# Following substitutions in a minibinder against a NIPSNAP domain-containing protein

The target is a NIPSNAP domain-containing protein from Alphaproteobacteria.

Target sequence: MTSYHCIIDLKPNANELAFAQAVSTWFGLLQTAGKVARWHLSRRKLRLAGAGFGDFMLVVEFVDMAQMDRAFAHLEEGDHDALRSYTQMHGMIDRAEVGLYRPYPDPVAVERLSLI

Starting minibinder sequence: HRATRAEVDAAAREVRALYDEVRRAQTDEERRHELGFYRGAINKAVHTGDLELLQRVRRELLRLR

Co-folded model of the target and the binder:
Amino acid sequence: MTSYHCIIDLKPNANELAFAQAVSTWFGLLQTAGKVARWHLSRRKLRLAGAGFGDFMLVVEFVDMAQMDRAFAHLEEGDHDALRSYTQMHGMIDRAEVGLYRPYPDPVAVERLSLI
Amino acid sequence: HRATRAEVDAAAREVRALYDEVRRAQTDEERRHELGFYRGAINKAVHTGDLELLQRVRRELLRLR
Repeated sequence: MTSYHCIIDLKPNANELAFAQAVSTWFGLLQTAGKVARWHLSRRKLRLAGAGFGDFMLVVEFVDMAQMDRAFAHLEEGDHDALRSYTQMHGMIDRAEVGLYRPYPDPVAVERLSLI
Repeated sequence: HRATRAEVDAAAREVRALYDEVRRAQTDEERRHELGFYRGAINKAVHTGDLELLQRVRRELLRLR
């Protein structure tokens, strides 16, 4: 599995529920098209962690790097319904920081050891 | 200094060309697909007008060249 982690701050006037609905619409379209495996949106609670943790955490899971690569290529192709959904979601975002993660240790490495 | 649309677009063209070069040189299929993260970051930077993000991506791609 490959995880795309997004730390998100919304614009001051953004409606949080409308944002969550826009996220579900956009990633629902991507999931139906086979471009993502699943996603999880979490709203930040309490302020112990620093400001860098943002207002929301969005985790997008892909089955592999190839699925992720295809998902970003799909955005460039500009499907009309996808573009509307994407624009609505991004219109509410003030800041997004992104990172790429994989499980550790690597499950493939463990499997290779068992084959010898 | 806020970057203009023209400055962002020019930087993006340069970084996309570098991305294509690094991707073409990558022989490991999984690592080639992994570079899709940087493709996504370039698109995000263009969408948000973020010249600093484009320069960070440029530095990472140069390291992989």

Nothing here was measured in an experiment; the structures and the effects on binding are all computational predictions.

## Step 1: G40H

With G40H, in helix 2, the binder is predicted to bind worse than the starting design. The substitution puts an imidazole ring where glycine has only a hydrogen, so it needs much more room. Neither version can be placed reliably on the target, however, so there are no trustworthy contacts to explain the result. The starting design remains the current lead.

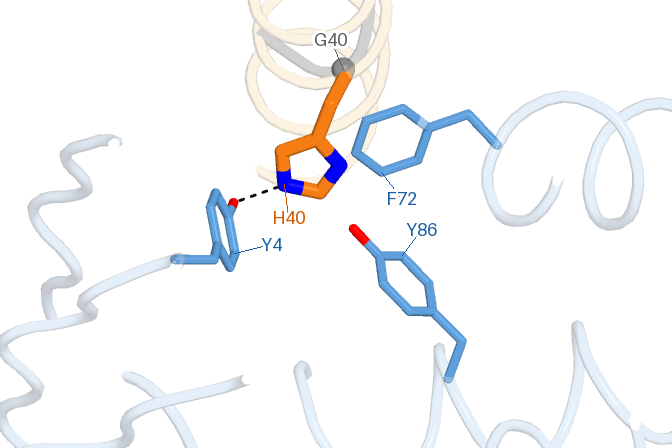
Binder substitution G40H with target Y4, F72 and Y86; close-ups show the old side chain in gray, the new one in orange and target residues in blue. Throughout, dashed lines are the polar contacts of just the one model drawn; only those that persist from model to model count as bonds in the text.

## Step 2: R23I

R23I, in helix 1, gives a design that is predicted to bind worse. A long, positively charged side chain becomes a shorter, branched hydrocarbon that cannot form a salt bridge. The lost charge may matter, but the binder's position is uncertain both before and after, so this is only a guess. R23 stays.

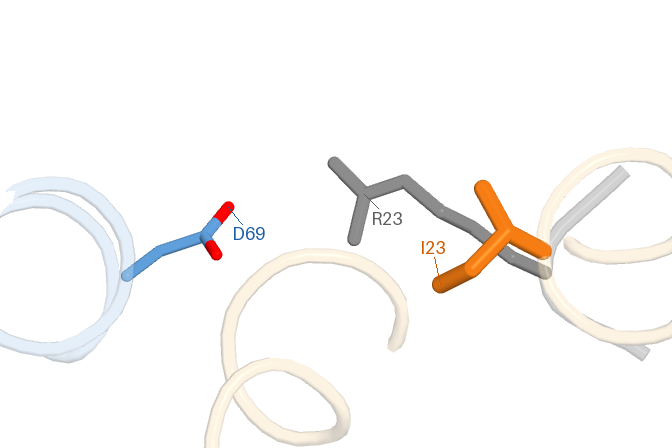
Binder substitution R23I, shown with target D69.

## Step 3: E30F

The next substitution is E30F in helix 2, and the variant is predicted to bind worse. Phenylalanine replaces a negative, readily hydrated group with a large nonpolar ring. Without a dependable model of either complex, we cannot tell whether losing the charge or adding the ring is responsible. The current lead is unchanged.

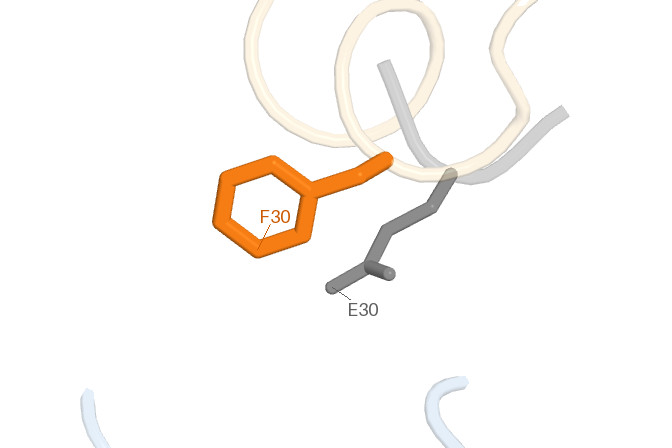
Binder substitution E30F, with the old binder laid onto the new pose and no target residue near enough to draw.

## Step 4: R23Y

Back in helix 1, the R23Y variant is predicted to bind worse than the current lead. Tyrosine can hydrogen bond, but like isoleucine it lacks arginine's charge and flexibility. The two results hint that one of those properties is useful here, though neither variant has a reliable placement against which to check the idea. Arginine is kept.

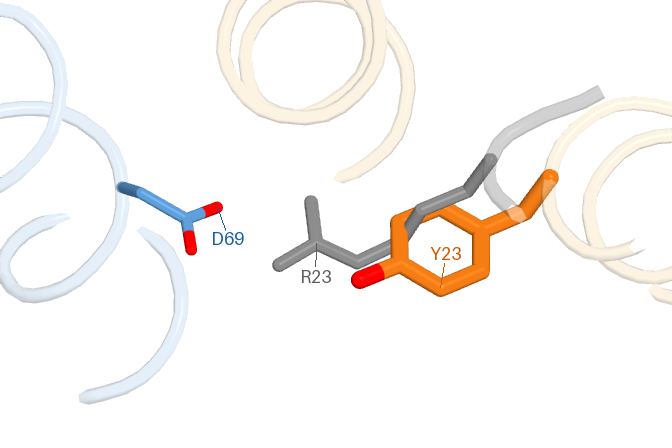
Binder substitution R23Y beside target D69.

## Step 5: F37Y

F37Y adds a hydroxyl to an aromatic ring in helix 2, and the resulting design is predicted to bind worse. In general, a hydroxyl is costly to bury unless it finds a hydrogen-bond partner. Whether that applies here is unknown, because both complexes are too uncertain to interpret. F37 remains.

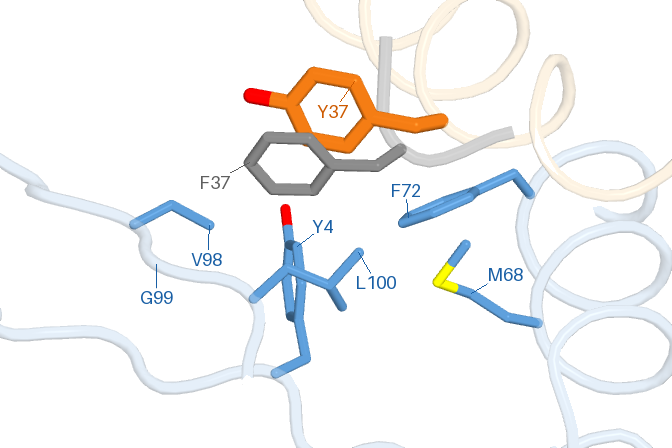
Binder substitution F37Y among target Y4, M68, F72, V98, G99 and L100.

## Step 6: H33I

Carrying H33I in helix 2, the design is predicted to bind worse. Histidine offers both a flat packing surface and nitrogens for hydrogen bonding, whereas isoleucine can only pack. Again, neither design adopts a well-defined position on the target, so contacts offer no explanation. The substitution is dropped.

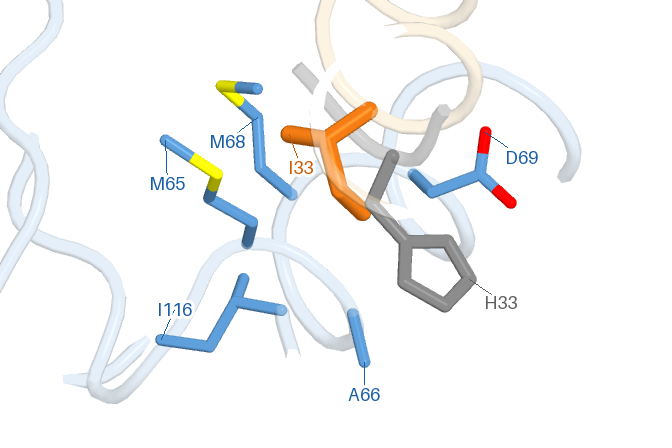
Binder substitution H33I with target M65, A66, M68, D69 and I116.

## Step 7: H47N

H47N, toward the end of helix 2, yields a design that is predicted to bind better. With histidine the binder has no reliable placement; with asparagine it acquires one, in which binder N47 lightly brushes target Y86 and H90.

Asparagine is smaller than histidine but still polar, so it may let this end of the helix settle beside the two target rings. Such faint contacts make that a tentative reading. The H47N design becomes the current lead.

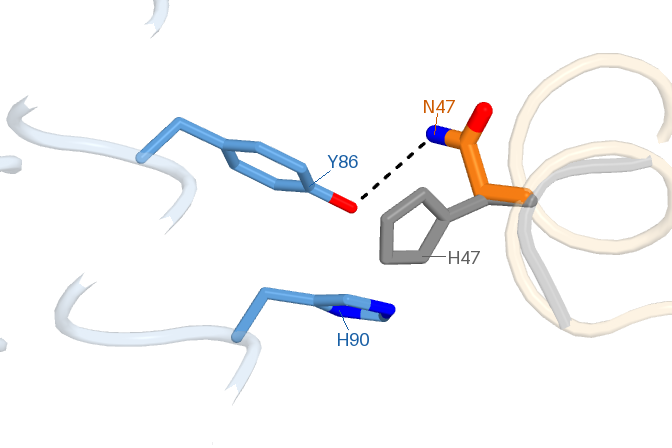
Binder substitution H47N next to target Y86 and H90.

## Step 8: G40H

When G40H is made on top of H47N, the binder is predicted to bind far worse. In the current lead, binder G40 just grazes target F72. With histidine there, the complex can no longer be modelled with confidence. A glycine within reach of the target suggests that the helix backbone itself lies close, probably too close to admit a ring. G40 is retained.

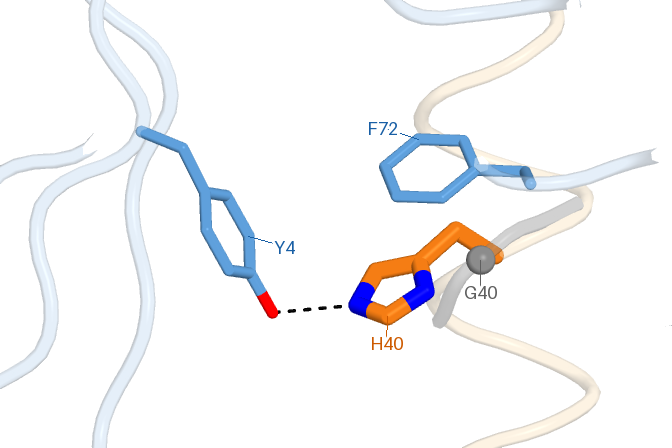
Binder substitution G40H with target Y4 and F72.

## Step 9: K44M

After K44M, in helix 2, the design is predicted to bind far better. Binder K44 rests against target A96 and V98 and makes a hydrogen bond to the backbone of A96. M44 gives up that bond, keeps both packing partners and also reaches target H90 and I93.

The change spreads along the helix. Binder N47 now packs against target H90, and binder T48 against target I93, while binder R39 and N43 lose their packing with target E76.

Methionine is long and flexible like lysine, but it has no charge to pull out of water. That probably suits the nonpolar patch formed by target I93, A96 and V98, and the added packing appears to outweigh the lost contacts. The current lead now carries H47N and K44M.

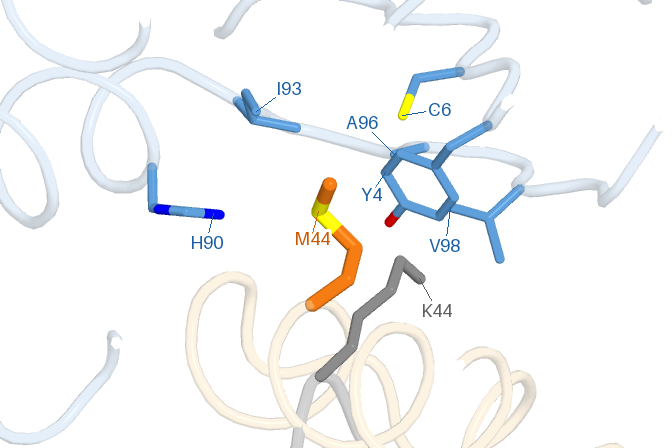
Binder substitution K44M amid target Y4, C6, H90, I93, A96 and V98.

## Step 10: G40H

G40H is applied to this new lead, and the variant is predicted to bind much worse. Binder G40 makes glancing contact with both target Y4 and F72, whereas H40 leaves the binder without a dependable position. The packing around binder M44 apparently cannot make up for extra bulk one helical turn away. Glycine stays.

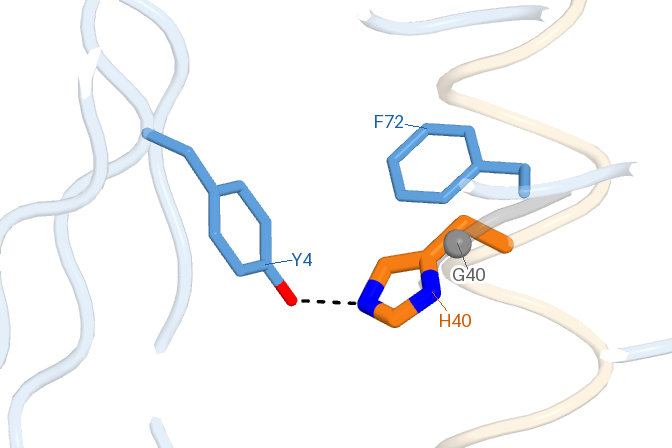
Binder substitution G40H, drawn alongside target Y4 and F72.

## Step 11: N47I

The N47I variant, altered near the end of helix 2, is predicted to bind far worse. In the current lead, binder N47 hydrogen bonds to target Y86 and lies against both Y86 and H90. With isoleucine, the placement of the whole binder becomes uncertain.

Isoleucine's side chain cannot form that hydrogen bond, and it branches right next to the backbone. Either its lack of polarity or its shape could be the problem. N47 is kept.

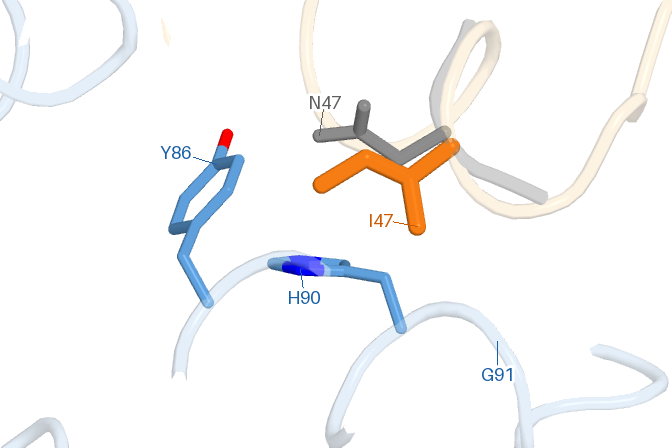
Binder substitution N47I, with the variant laid onto the earlier design's pose beside target Y86, H90 and G91.

## Step 12: N43K

N43K puts a positive charge into helix 2, and this design is predicted to bind much worse. Binder N43 only skims target F72 and Y86, while K43 forms a salt bridge with target D81.

That new contact does not explain the loss. Exposed salt bridges often contribute little, because water already stabilizes both charges, and the longer side chain may be awkward to accommodate here. The current lead keeps N43.

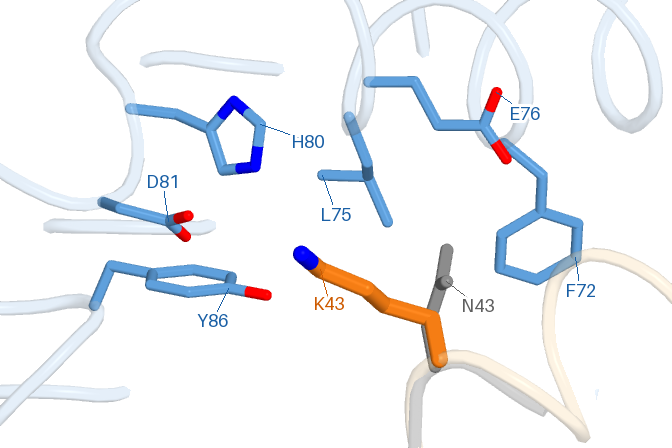
Binder substitution N43K with target F72, L75, E76, H80, D81 and Y86.

## Step 13: N47P

With N47P in helix 2, the binder is predicted to bind far worse. P47 still packs against target H90 but loses asparagine's hydrogen bond and packing with target Y86. Nearby, binder N43 gains a hydrogen bond to the backbone of target F72, and its own backbone bonds to target Y86.

These gains evidently do not compensate. Proline also lacks the backbone NH used in helical hydrogen bonding, so distortion of the helix may add to the cost of losing the asparagine. The substitution is not carried forward.

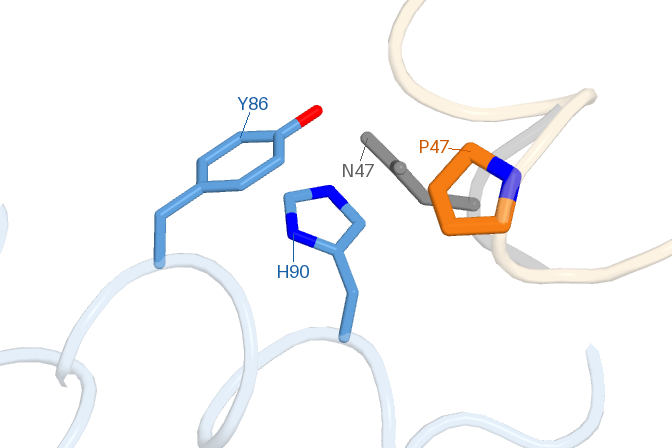
Binder substitution N47P beside target Y86 and H90.

## Step 14: N43P

One turn earlier in helix 2, N43P gives a variant that is predicted to bind much worse. Binder N43's faint contacts with target F72 and Y86 give way to similarly faint ones with target L75 and Y86, and binder R39 stops packing against target F72.

Proline within a helix tends to bend it, which could account for the effect on R39. Together with N43K, this shows that a position can be sensitive even when it has little direct contact. N43 stays.

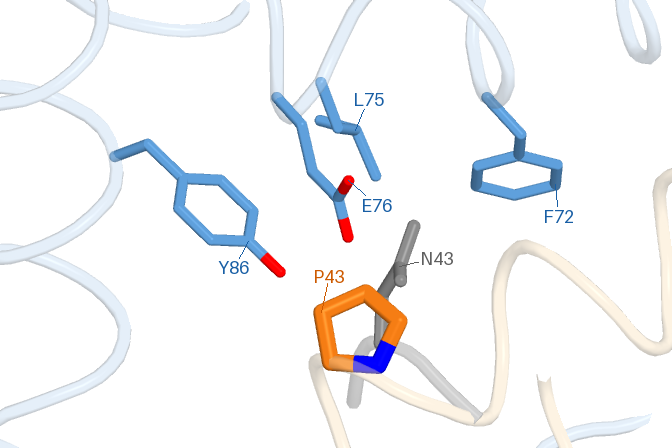
Binder substitution N43P with target F72, L75, E76 and Y86.

## Step 15: N47H

N47H restores the starting residue at this helix 2 position, and the design is predicted to bind far worse than the current lead. Like N47, binder H47 hydrogen bonds to target Y86 and packs against Y86 and H90, so the contacts do not explain the difference.

The hydrogen bond alone therefore cannot account for the preference. Asparagine outperforms histidine, isoleucine and proline, perhaps because it combines compact size with a polar group. It remains in place.

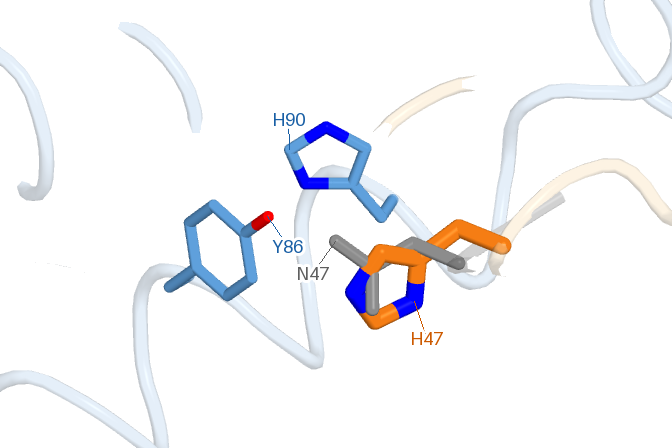
Binder substitution N47H, shown with target Y86 and H90.

## Step 16: T48M

T48M lengthens the neighboring side chain in helix 2, and the result is predicted to bind much worse. Binder T48 sits against target I93. M48 meets target A96 instead, and binder M44 loses its packing with target H90.

Since M44 already contacts target A96, the two methionines may compete for the same space. A nonpolar patch does not necessarily reward more nonpolar bulk once it is occupied. T48 is retained.

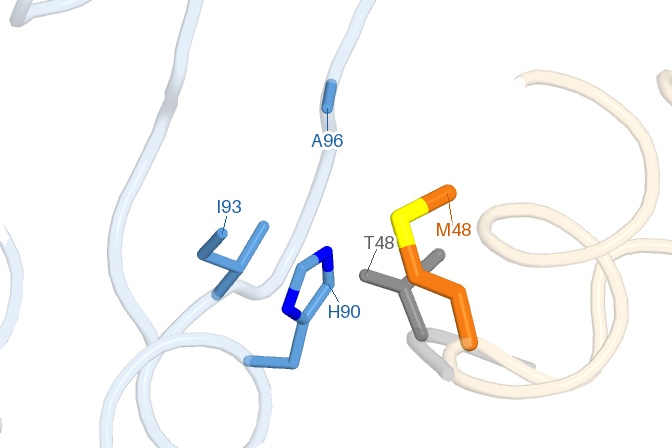
Binder substitution T48M near target H90, I93 and A96.

## Step 17: G40Q

A design with G40Q in helix 2 is predicted to bind far worse. Binder G40 lies just within reach of target Y4 and F72, and with glutamine no reliable arrangement of the complex emerges.

A flexible side chain thus fares poorly here, as histidine's rigid ring does, which points to a lack of space as the likely common cause. Smaller replacements such as alanine are untested. The current lead keeps G40.

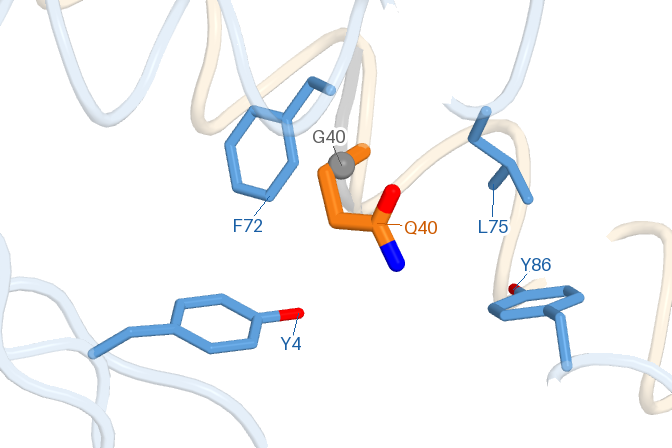
Binder substitution G40Q with target Y4, F72, L75 and Y86.

## Step 18: R23L

In helix 1, R23L produces a binder that is predicted to bind worse. Binder R23 forms a salt bridge with target D69, whereas L23 makes no consistent contact with the target.

Leucine is well suited to helices, so the lost charge pair is the more likely cause. This also fits R23I and R23Y, which remove the same charge, although those complexes are too uncertain to confirm it. R23 stays.

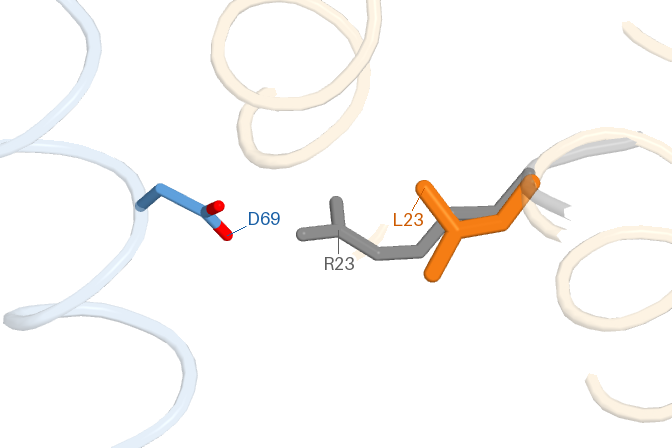
Binder substitution R23L with target D69.

## Step 19: L64A

L64A shortens a side chain in helix 3, near the binder's C terminus, and the design is predicted to bind better. Neither leucine nor alanine keeps up any contact with the target, so the interface does not explain the gain. Alanine favors helices and presents less nonpolar surface, so an indirect effect through the binder's own structure is possible. The substitution is kept.

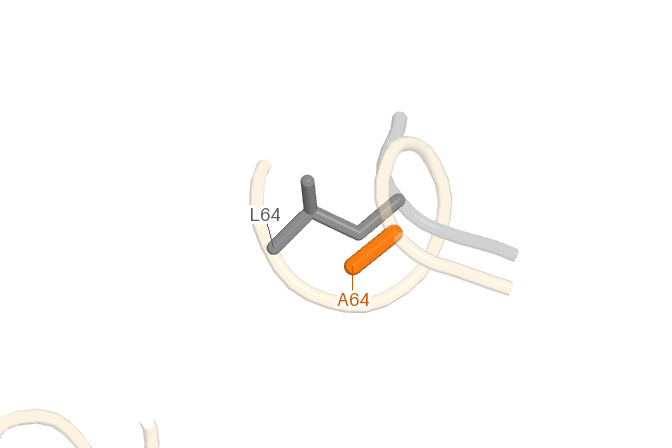
Binder substitution L64A, with no target residue close enough to be shown.

## The resulting design

The best design overall carries K44M, H47N and L64A. It is predicted to bind far better than the starting design, and its interface is modelled with confidence.

Final sequence: HRATRAEVDAAAREVRALYDEVRRAQTDEERRHELGFYRGAINMAVNTGDLELLQRVRRELLRAR

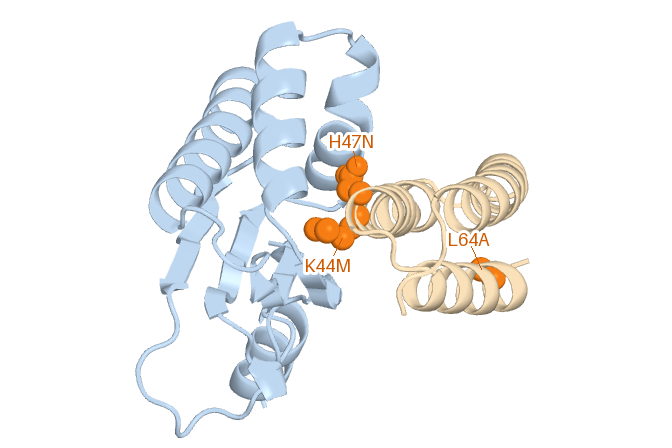
The whole final complex, with the target in pale blue, the binder in pale orange and the side chains that differ from the start as orange spheres.

## What this target wants from a binder

The predictions favor an interface carried mainly by binder helix 2. At binder position 44 they prefer flexible, nonpolar methionine to lysine, against target H90, I93, A96 and V98. At 47 they favor compact, polar asparagine beside target Y86 and H90. Among the residues tried, glycine does best at 40, near target Y4 and F72, as do asparagine at 43 and threonine at 48, the latter against target I93.

Earlier in the same helix, the aromatic ring of binder F37 is modelled against target Y4, M68, V98, G99 and L100. Binder H33 packs with target M65, A66 and D69 and hydrogen bonds to D69, while binder E34 leans on target M65 and binder R39 on target F72 and A73. Complementary charges complete the interface: binder R23, E30, R39 and R56 pair with target D69, R102, E76 and E97, respectively. Support for keeping these residues varies. It is strongest for binder R23; E30, H33 and F37 are varied only in the poorly placed starting design, and E34, R39 and R56 are never varied.

The predictions argue against added bulk at binder positions 40 and 48, lysine or proline at 43, histidine, isoleucine or proline at 47, and removal of the positive charge at 23. Overall, they favor nonpolar packing at position 44, flanked by small or compact side chains on an unbroken helix.